Designing a nanobody against a HesB/YadR/YfhF family protein

The target, a HesB/YadR/YfhF family protein from Bacillaceae, has this sequence: MMFSITSPVVKLYKDELGLKQGDGLQLFCRYAGSESGLCIGVEKGKPTEEDYVQEIDGIHFYVKPHEVWFVEKMSMDYDDIDEQFTINLPSIA

The binder is a nanobody (VHH), and it starts as: EVQLVESGGGTVQPGGSLRLSCEVSGTSFEIKIMGWDRQAPGKQRELVATITSDGKINYADSVKGRFAISRDKDKNTVYLEMNNLKPEDTAVYYCDVFIELYGNGLFIRSWGQGTQVTVSS

A model of the two together, with the target as the first chain:
Amino acid sequence: MMFSITSPVVKLYKDELGLKQGDGLQLFCRYAGSESGLCIGVEKGKPTEEDYVQEIDGIHFYVKPHEVWFVEKMSMDYDDIDEQFTINLPSIA
Amino acid sequence: EVQLVESGGGTVQPGGSLRLSCEVSGTSFEIKIMGWDRQAPGKQRELVATITSDGKINYADSVKGRFAISRDKDKNTVYLEMNNLKPEDTAVYYCDVFIELYGNGLFIRSWGQGTQVTVSS
């Protein structure tokens, strides 16, 4: 497993993006300004054979080969009670 | 649901100018990055220009000095003023935005439908 995404996070993506079983979601890194720094973004799409793919709760999360190092050991969690996202990016930290 | 409405494309002669607009609606979340990509036939999509919500601007080397990006945060609208257009600028231009969900560093990317820019004699 290259990265982990908890079921509450996947549910938020499904709700916000209207995802269905089998849909693909690309992960990528983008600079979001001086306060936020480097962030992980997502986009609906379809993986190709070269992409690294992890299926989580029926969604195909994928990363382009040259970006795999960004998400190595990444974790995402959402605490519904505190309404807090936690994103760990150990390879960038 | 997020909607992007692009306008301003068309056909111009070399040396001409165009102004692209993209209005984003359907979200109350902050749009942290707005920008323009382009794709010419048979080529990969390339980044043209971006502007962050705190005003940082980046341009591709091929358009620097000729194109100017700006945004109107009150209207969630991004503009691209394109001057001194060249045949190699011919492409479909896409509005591209990054929206931060819940203010927590989680982003979604959304694209416009594209608008054609053609530079020909």

Residues are numbered sequentially along each chain, not by an antibody scheme. The structures here are models, so every effect on binding is a prediction rather than a measurement.

The site combines target strands bearing F28, V42, E43, M76, F85 and I87 with a helix bearing Y13, E16 and L17. The binder meets it mainly through CDR3, whose backbone hydrogen-bonds to target V42. Each candidate is compared with the parent sequence, meaning the best design so far.

We begin with R109E. Binder R109, in CDR3, packs against target F28 and E43, forms a salt bridge with E43, bonds to the V42 backbone and lies near the like-charged R30. Set against the parent sequence, the variant is predicted to bind less well. It has no reliable pose, plausibly because glutamate turns the attraction to E43 into repulsion.

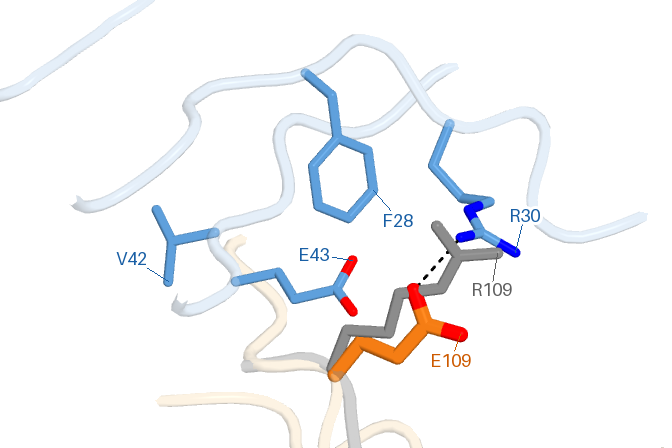
R109E near target F28, R30, V42 and E43, with the old side chain gray, the new one orange and target residues blue. Only one of the repeated predictions is pictured each time, with dashes for its possible hydrogen bonds; some don't hold up in repeat predictions, and the text doesn't count them.

I108R changes the neighboring isoleucine, which rests on target L17 and V42. Modelled against the target, it shows a loss in affinity. Again no dependable pose emerges, and a charged group probably suits these greasy neighbors poorly.

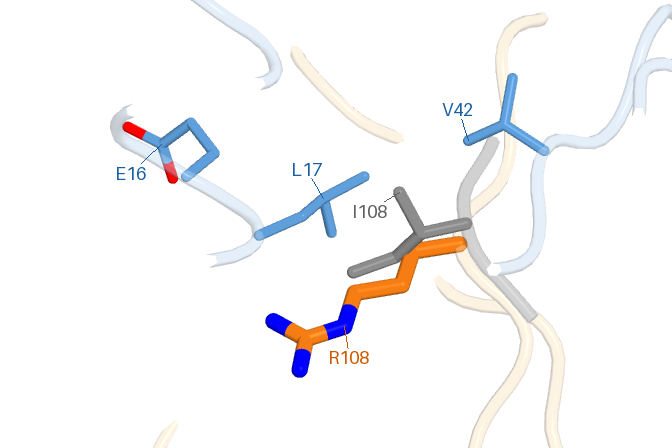
I108R with target E16, L17 and V42.

L106V shortens a CDR3 leucine that touches target Y13, M76, F85 and I87. From what the model says, it likely enhances binding greatly. Valine exchanges Y13 for I40 and keeps the other three contacts. The pose shifts: binder E1 and V2 reach the target's E16 to G18 stretch, while binder K32 and I33 lose contacts. The compact side chain may let the loop seat differently. L106V enters the parent sequence.

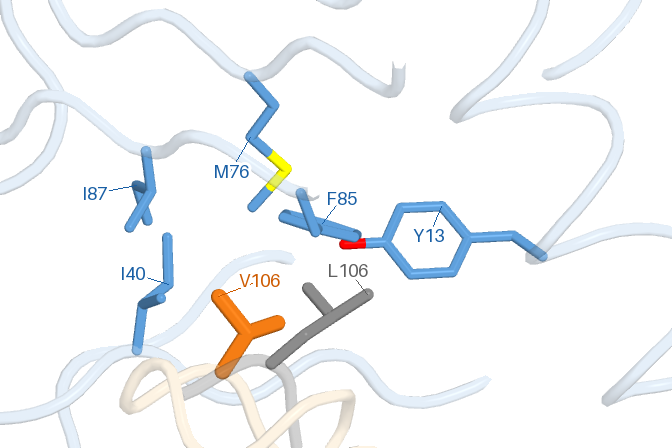
L106V among target Y13, I40, M76, F85 and I87.

L101Y replaces a CDR3 leucine now lying against target Y13 and F85. The prediction is a much worse binder. The model cannot place it with confidence, suggesting that a rigid ring and hydroxyl do not fit beside these aromatics.

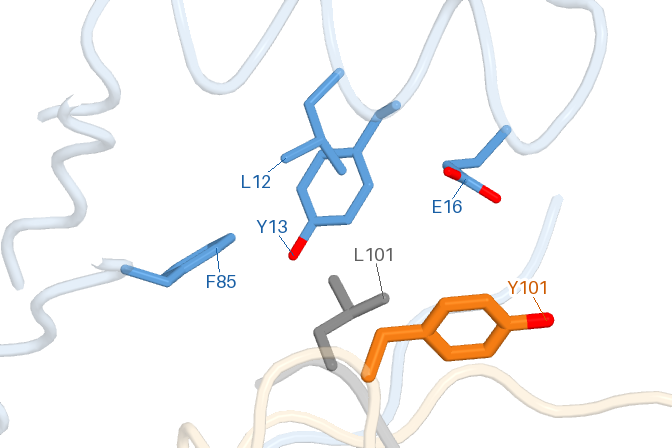
L101Y with target L12, Y13, E16 and F85.

F29I alters a CDR1 phenylalanine that leans on target L12 and E16. It appears to impair predicted binding severely. No trustworthy pose results; perhaps isoleucine cannot cover the helix as the broad ring does.

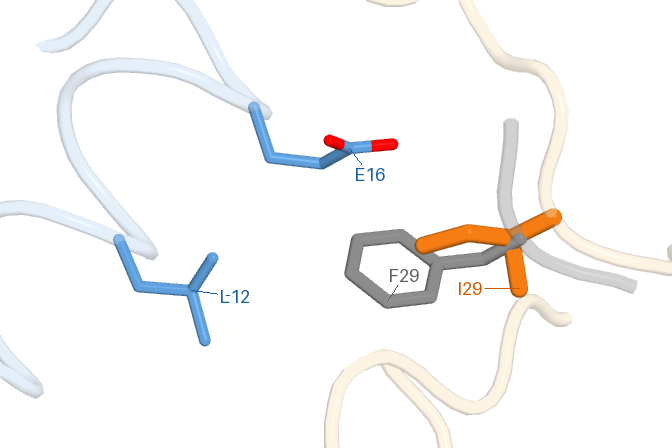
F29I, laid onto the parent's pose, beside target L12 and E16.

I33Y changes a CDR1 residue that only grazes target R30. Beside the parent sequence, its computed binding is inferior. Tyrosine still only brushes R30, and binder V106 loses target M76. The local contacts offer no clear explanation.

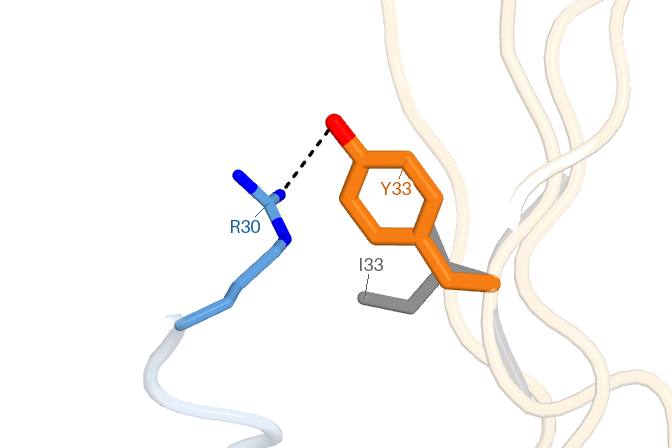
I33Y beside target R30.

N104T changes a CDR3 asparagine that packs against target F85. This candidate shows a predicted gain in affinity. Threonine keeps F85, and binder L101 gains target L12, although binder V2 and F29 each lose a packing contact. Threonine's methyl group may suit the aromatic surface better than an amide. The parent sequence now carries L106V/N104T.

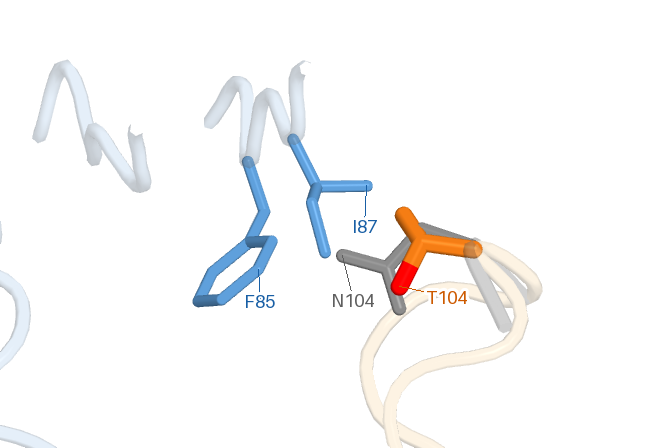
N104T with target F85 and I87.

V106Y puts a ring where binder valine meets target I40, M76, F85 and I87. According to the model, it likely diminishes binding. Tyrosine keeps these contacts, adds G41 and hydrogen-bonds to Y13, but binder G105 loses its backbone bond to I40, and binder F98 and L101 each lose a contact. The ring seems to gain its contacts at its neighbors' expense.

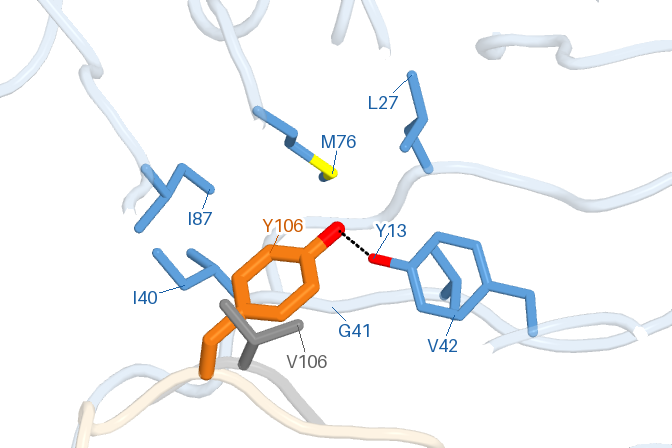
V106Y among target Y13, I40, G41, M76, I87 and nearby residues.

F107W enlarges a CDR3 residue that packs on target C39 and makes backbone bonds to I40 and V42. The result is a far worse binder, by prediction. The backbone bonds survive, but the side chain trades C39 for R30, and binder L101 loses target L12. There is probably too little room for the larger ring.

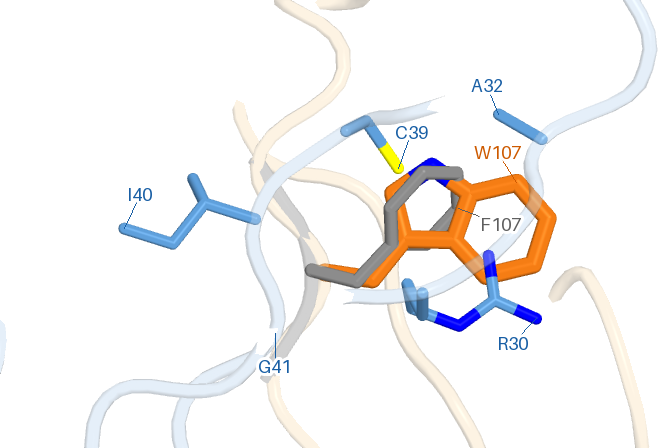
F107W with target R30, A32, C39, I40 and G41.

K56S changes a CDR2 lysine that just skims target S34. It appears to leave predicted binding about the same. Serine makes no lasting contact, as befits a peripheral position, and the mutation is not kept.

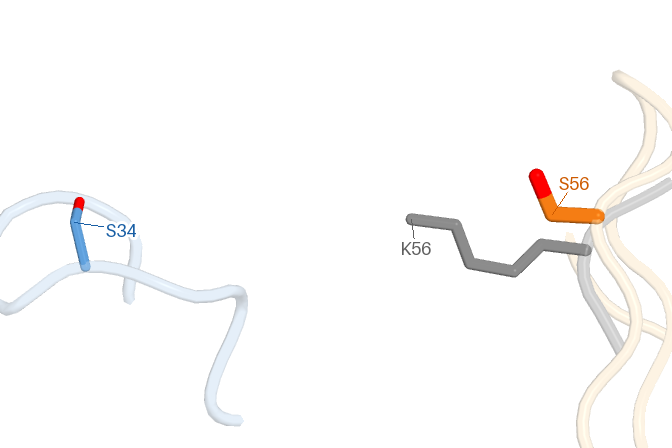
K56S near target S34.

E100R reverses the charge of a CDR3 residue with no consistent target contact. Its modelled binding is indistinguishable from that of the parent sequence. Arginine finds no partner either, which may be why the charge matters little. E100 stays.

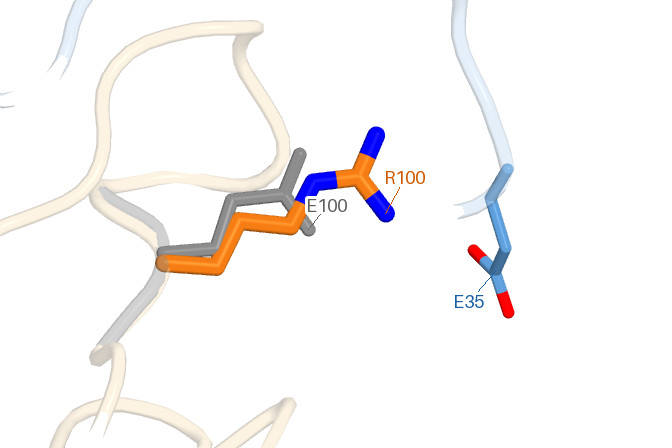
E100R near target E35.

G105A adds a methyl group to a CDR3 glycine whose backbone bonds to target I40. The computed affinity is essentially unchanged. Alanine keeps the bond and touches target C39, so a small side chain seems tolerated. Glycine is retained.

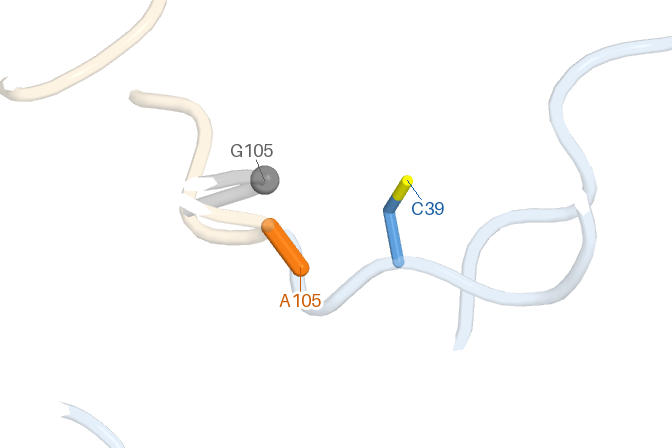
G105A beside target C39.

G105D places a carboxylate on that same I40-bonded glycine. The model suggests that it weakens binding. Aspartate keeps the backbone bond, touches C39 and hydrogen-bonds to target S36. Since alanine is tolerated, the cost may come from partly burying a charge, which one hydrogen bond does not repay.

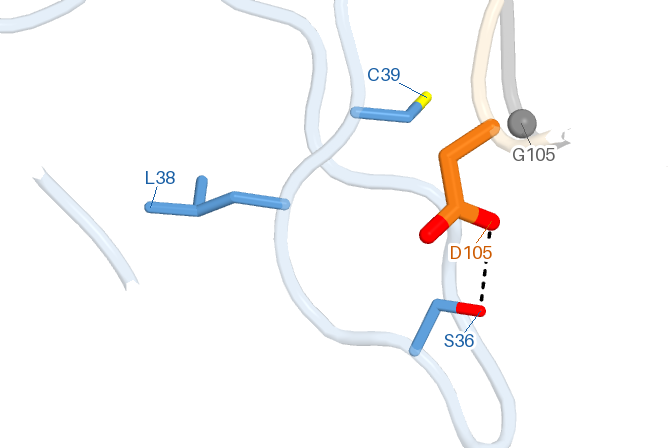
G105D with target S36, L38 and C39.

F29H swaps the CDR1 ring, now resting on target E16, for a smaller, polar one. We get a worse predicted binder. Histidine hardly reaches E16. Together with F29I, this suggests that the position needs both breadth and hydrophobicity.

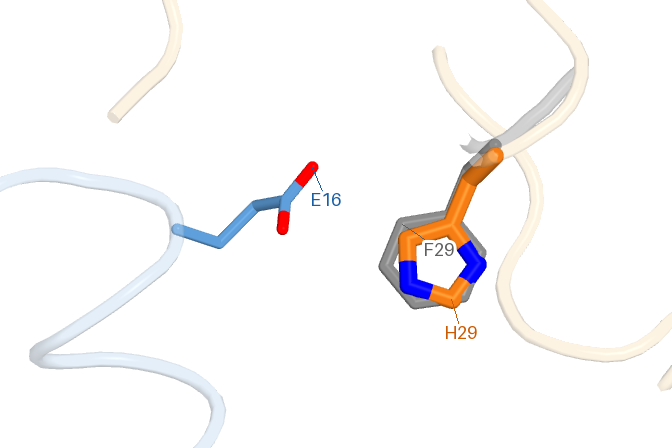
F29H beside target E16.

L101Y returns in the parent sequence that carries T104, where the leucine touches target L12, Y13 and F85. It appears to impair modelled binding badly. Once more there is no confident placement, which supports the idea of a snug space.

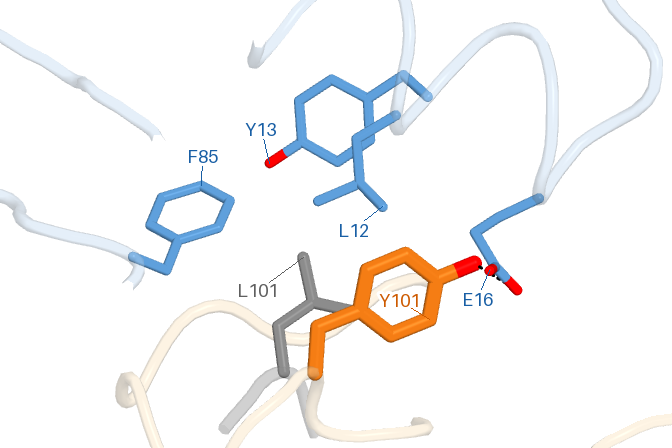
L101Y in the T104 background, with target L12, Y13, E16 and F85.

R109L removes the charge from the binder arginine that packs on target F28 and pairs with E43. Compared with the parent sequence, it is expected to bind more weakly. Leucine preserves the packing and the backbone bond to V42 but loses the salt bridge. Both mutations at this position thus point to the value of a positive charge.

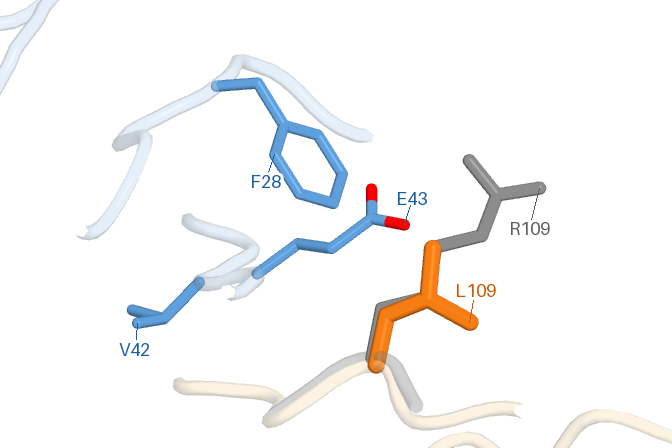
R109L with target F28, V42 and E43.

V106L restores leucine where binder valine touches target I40, M76, F85 and I87. The model gives a large loss in affinity. Leucine exchanges I40 for V9, while binder L101 loses target F85 and binder Y102 loses its hydrogen bond to target Y78. Tyrosine is bigger yet costs less, so shape, and not size alone, probably explains the preference for valine.

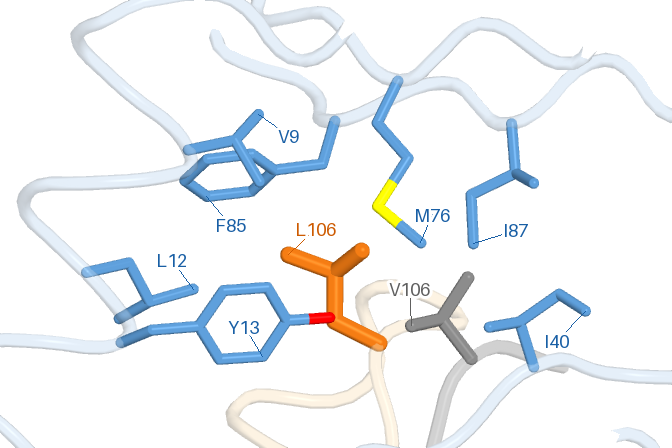
V106L among target V9, Y13, I40, M76, F85, I87 and nearby residues.

F107A removes the binder ring that lies on target C39, at the position whose backbone bonds to I40 and V42. From the model, it likely enhances binding. Alanine keeps both bonds and packs on target L38, as binder K32 and I33 now do too, and binder F29 regains target L12. Removing the ring may make room for L38, consistent with the poor showing of tryptophan. F107A is carried forward.

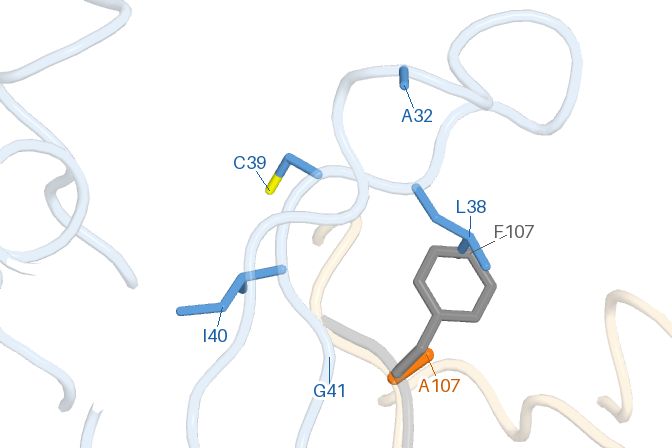
F107A with target A32, L38, C39, I40 and G41.

The best design overall is N104T/L106V/F107A, predicted to bind far better than the start and modelled with a confident interface. Its sequence is: EVQLVESGGGTVQPGGSLRLSCEVSGTSFEIKIMGWDRQAPGKQRELVATITSDGKINYADSVKGRFAISRDKDKNTVYLEMNNLKPEDTAVYYCDVFIELYGTGVAIRSWGQGTQVTVSS

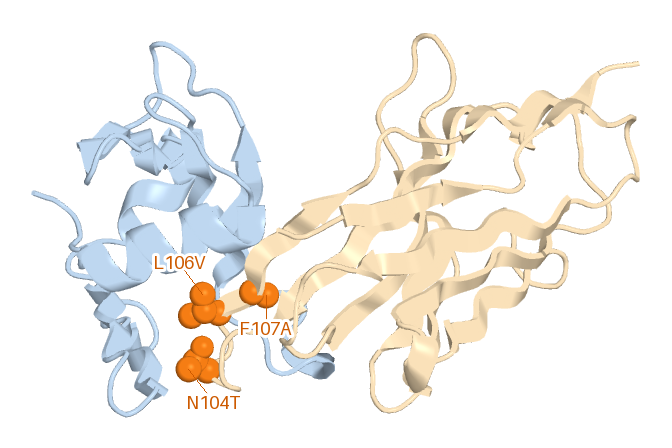
The final complex, with the target pale blue, the binder pale orange and the side chains that differ from the start as orange spheres.

The predictions favor a binder whose CDR3 backbone pairs with target C39, I40 and V42, carrying small side chains along that stretch. They favor glycine or alanine at binder position 105, valine at 106 against target I40, M76, F85 and I87, and alanine at 107 beside target L38. Around this core they favor binder T104 on target F85, the hydrophobic binder residues F29, L101 and I108 against the target helix, and a positive charge at binder 109 for target E43.

They disfavor tyrosine at binder 33, 101 or 106, leucine at 106, tryptophan at 107, aspartate at 105, arginine at 108, and giving up either the phenylalanine at 29 or the charge at 109. Binder positions 56 and 100 tolerate the changes tried. Extra contacts from a single side chain do not ensure better predicted binding, because the rest of the interface must still fit around it.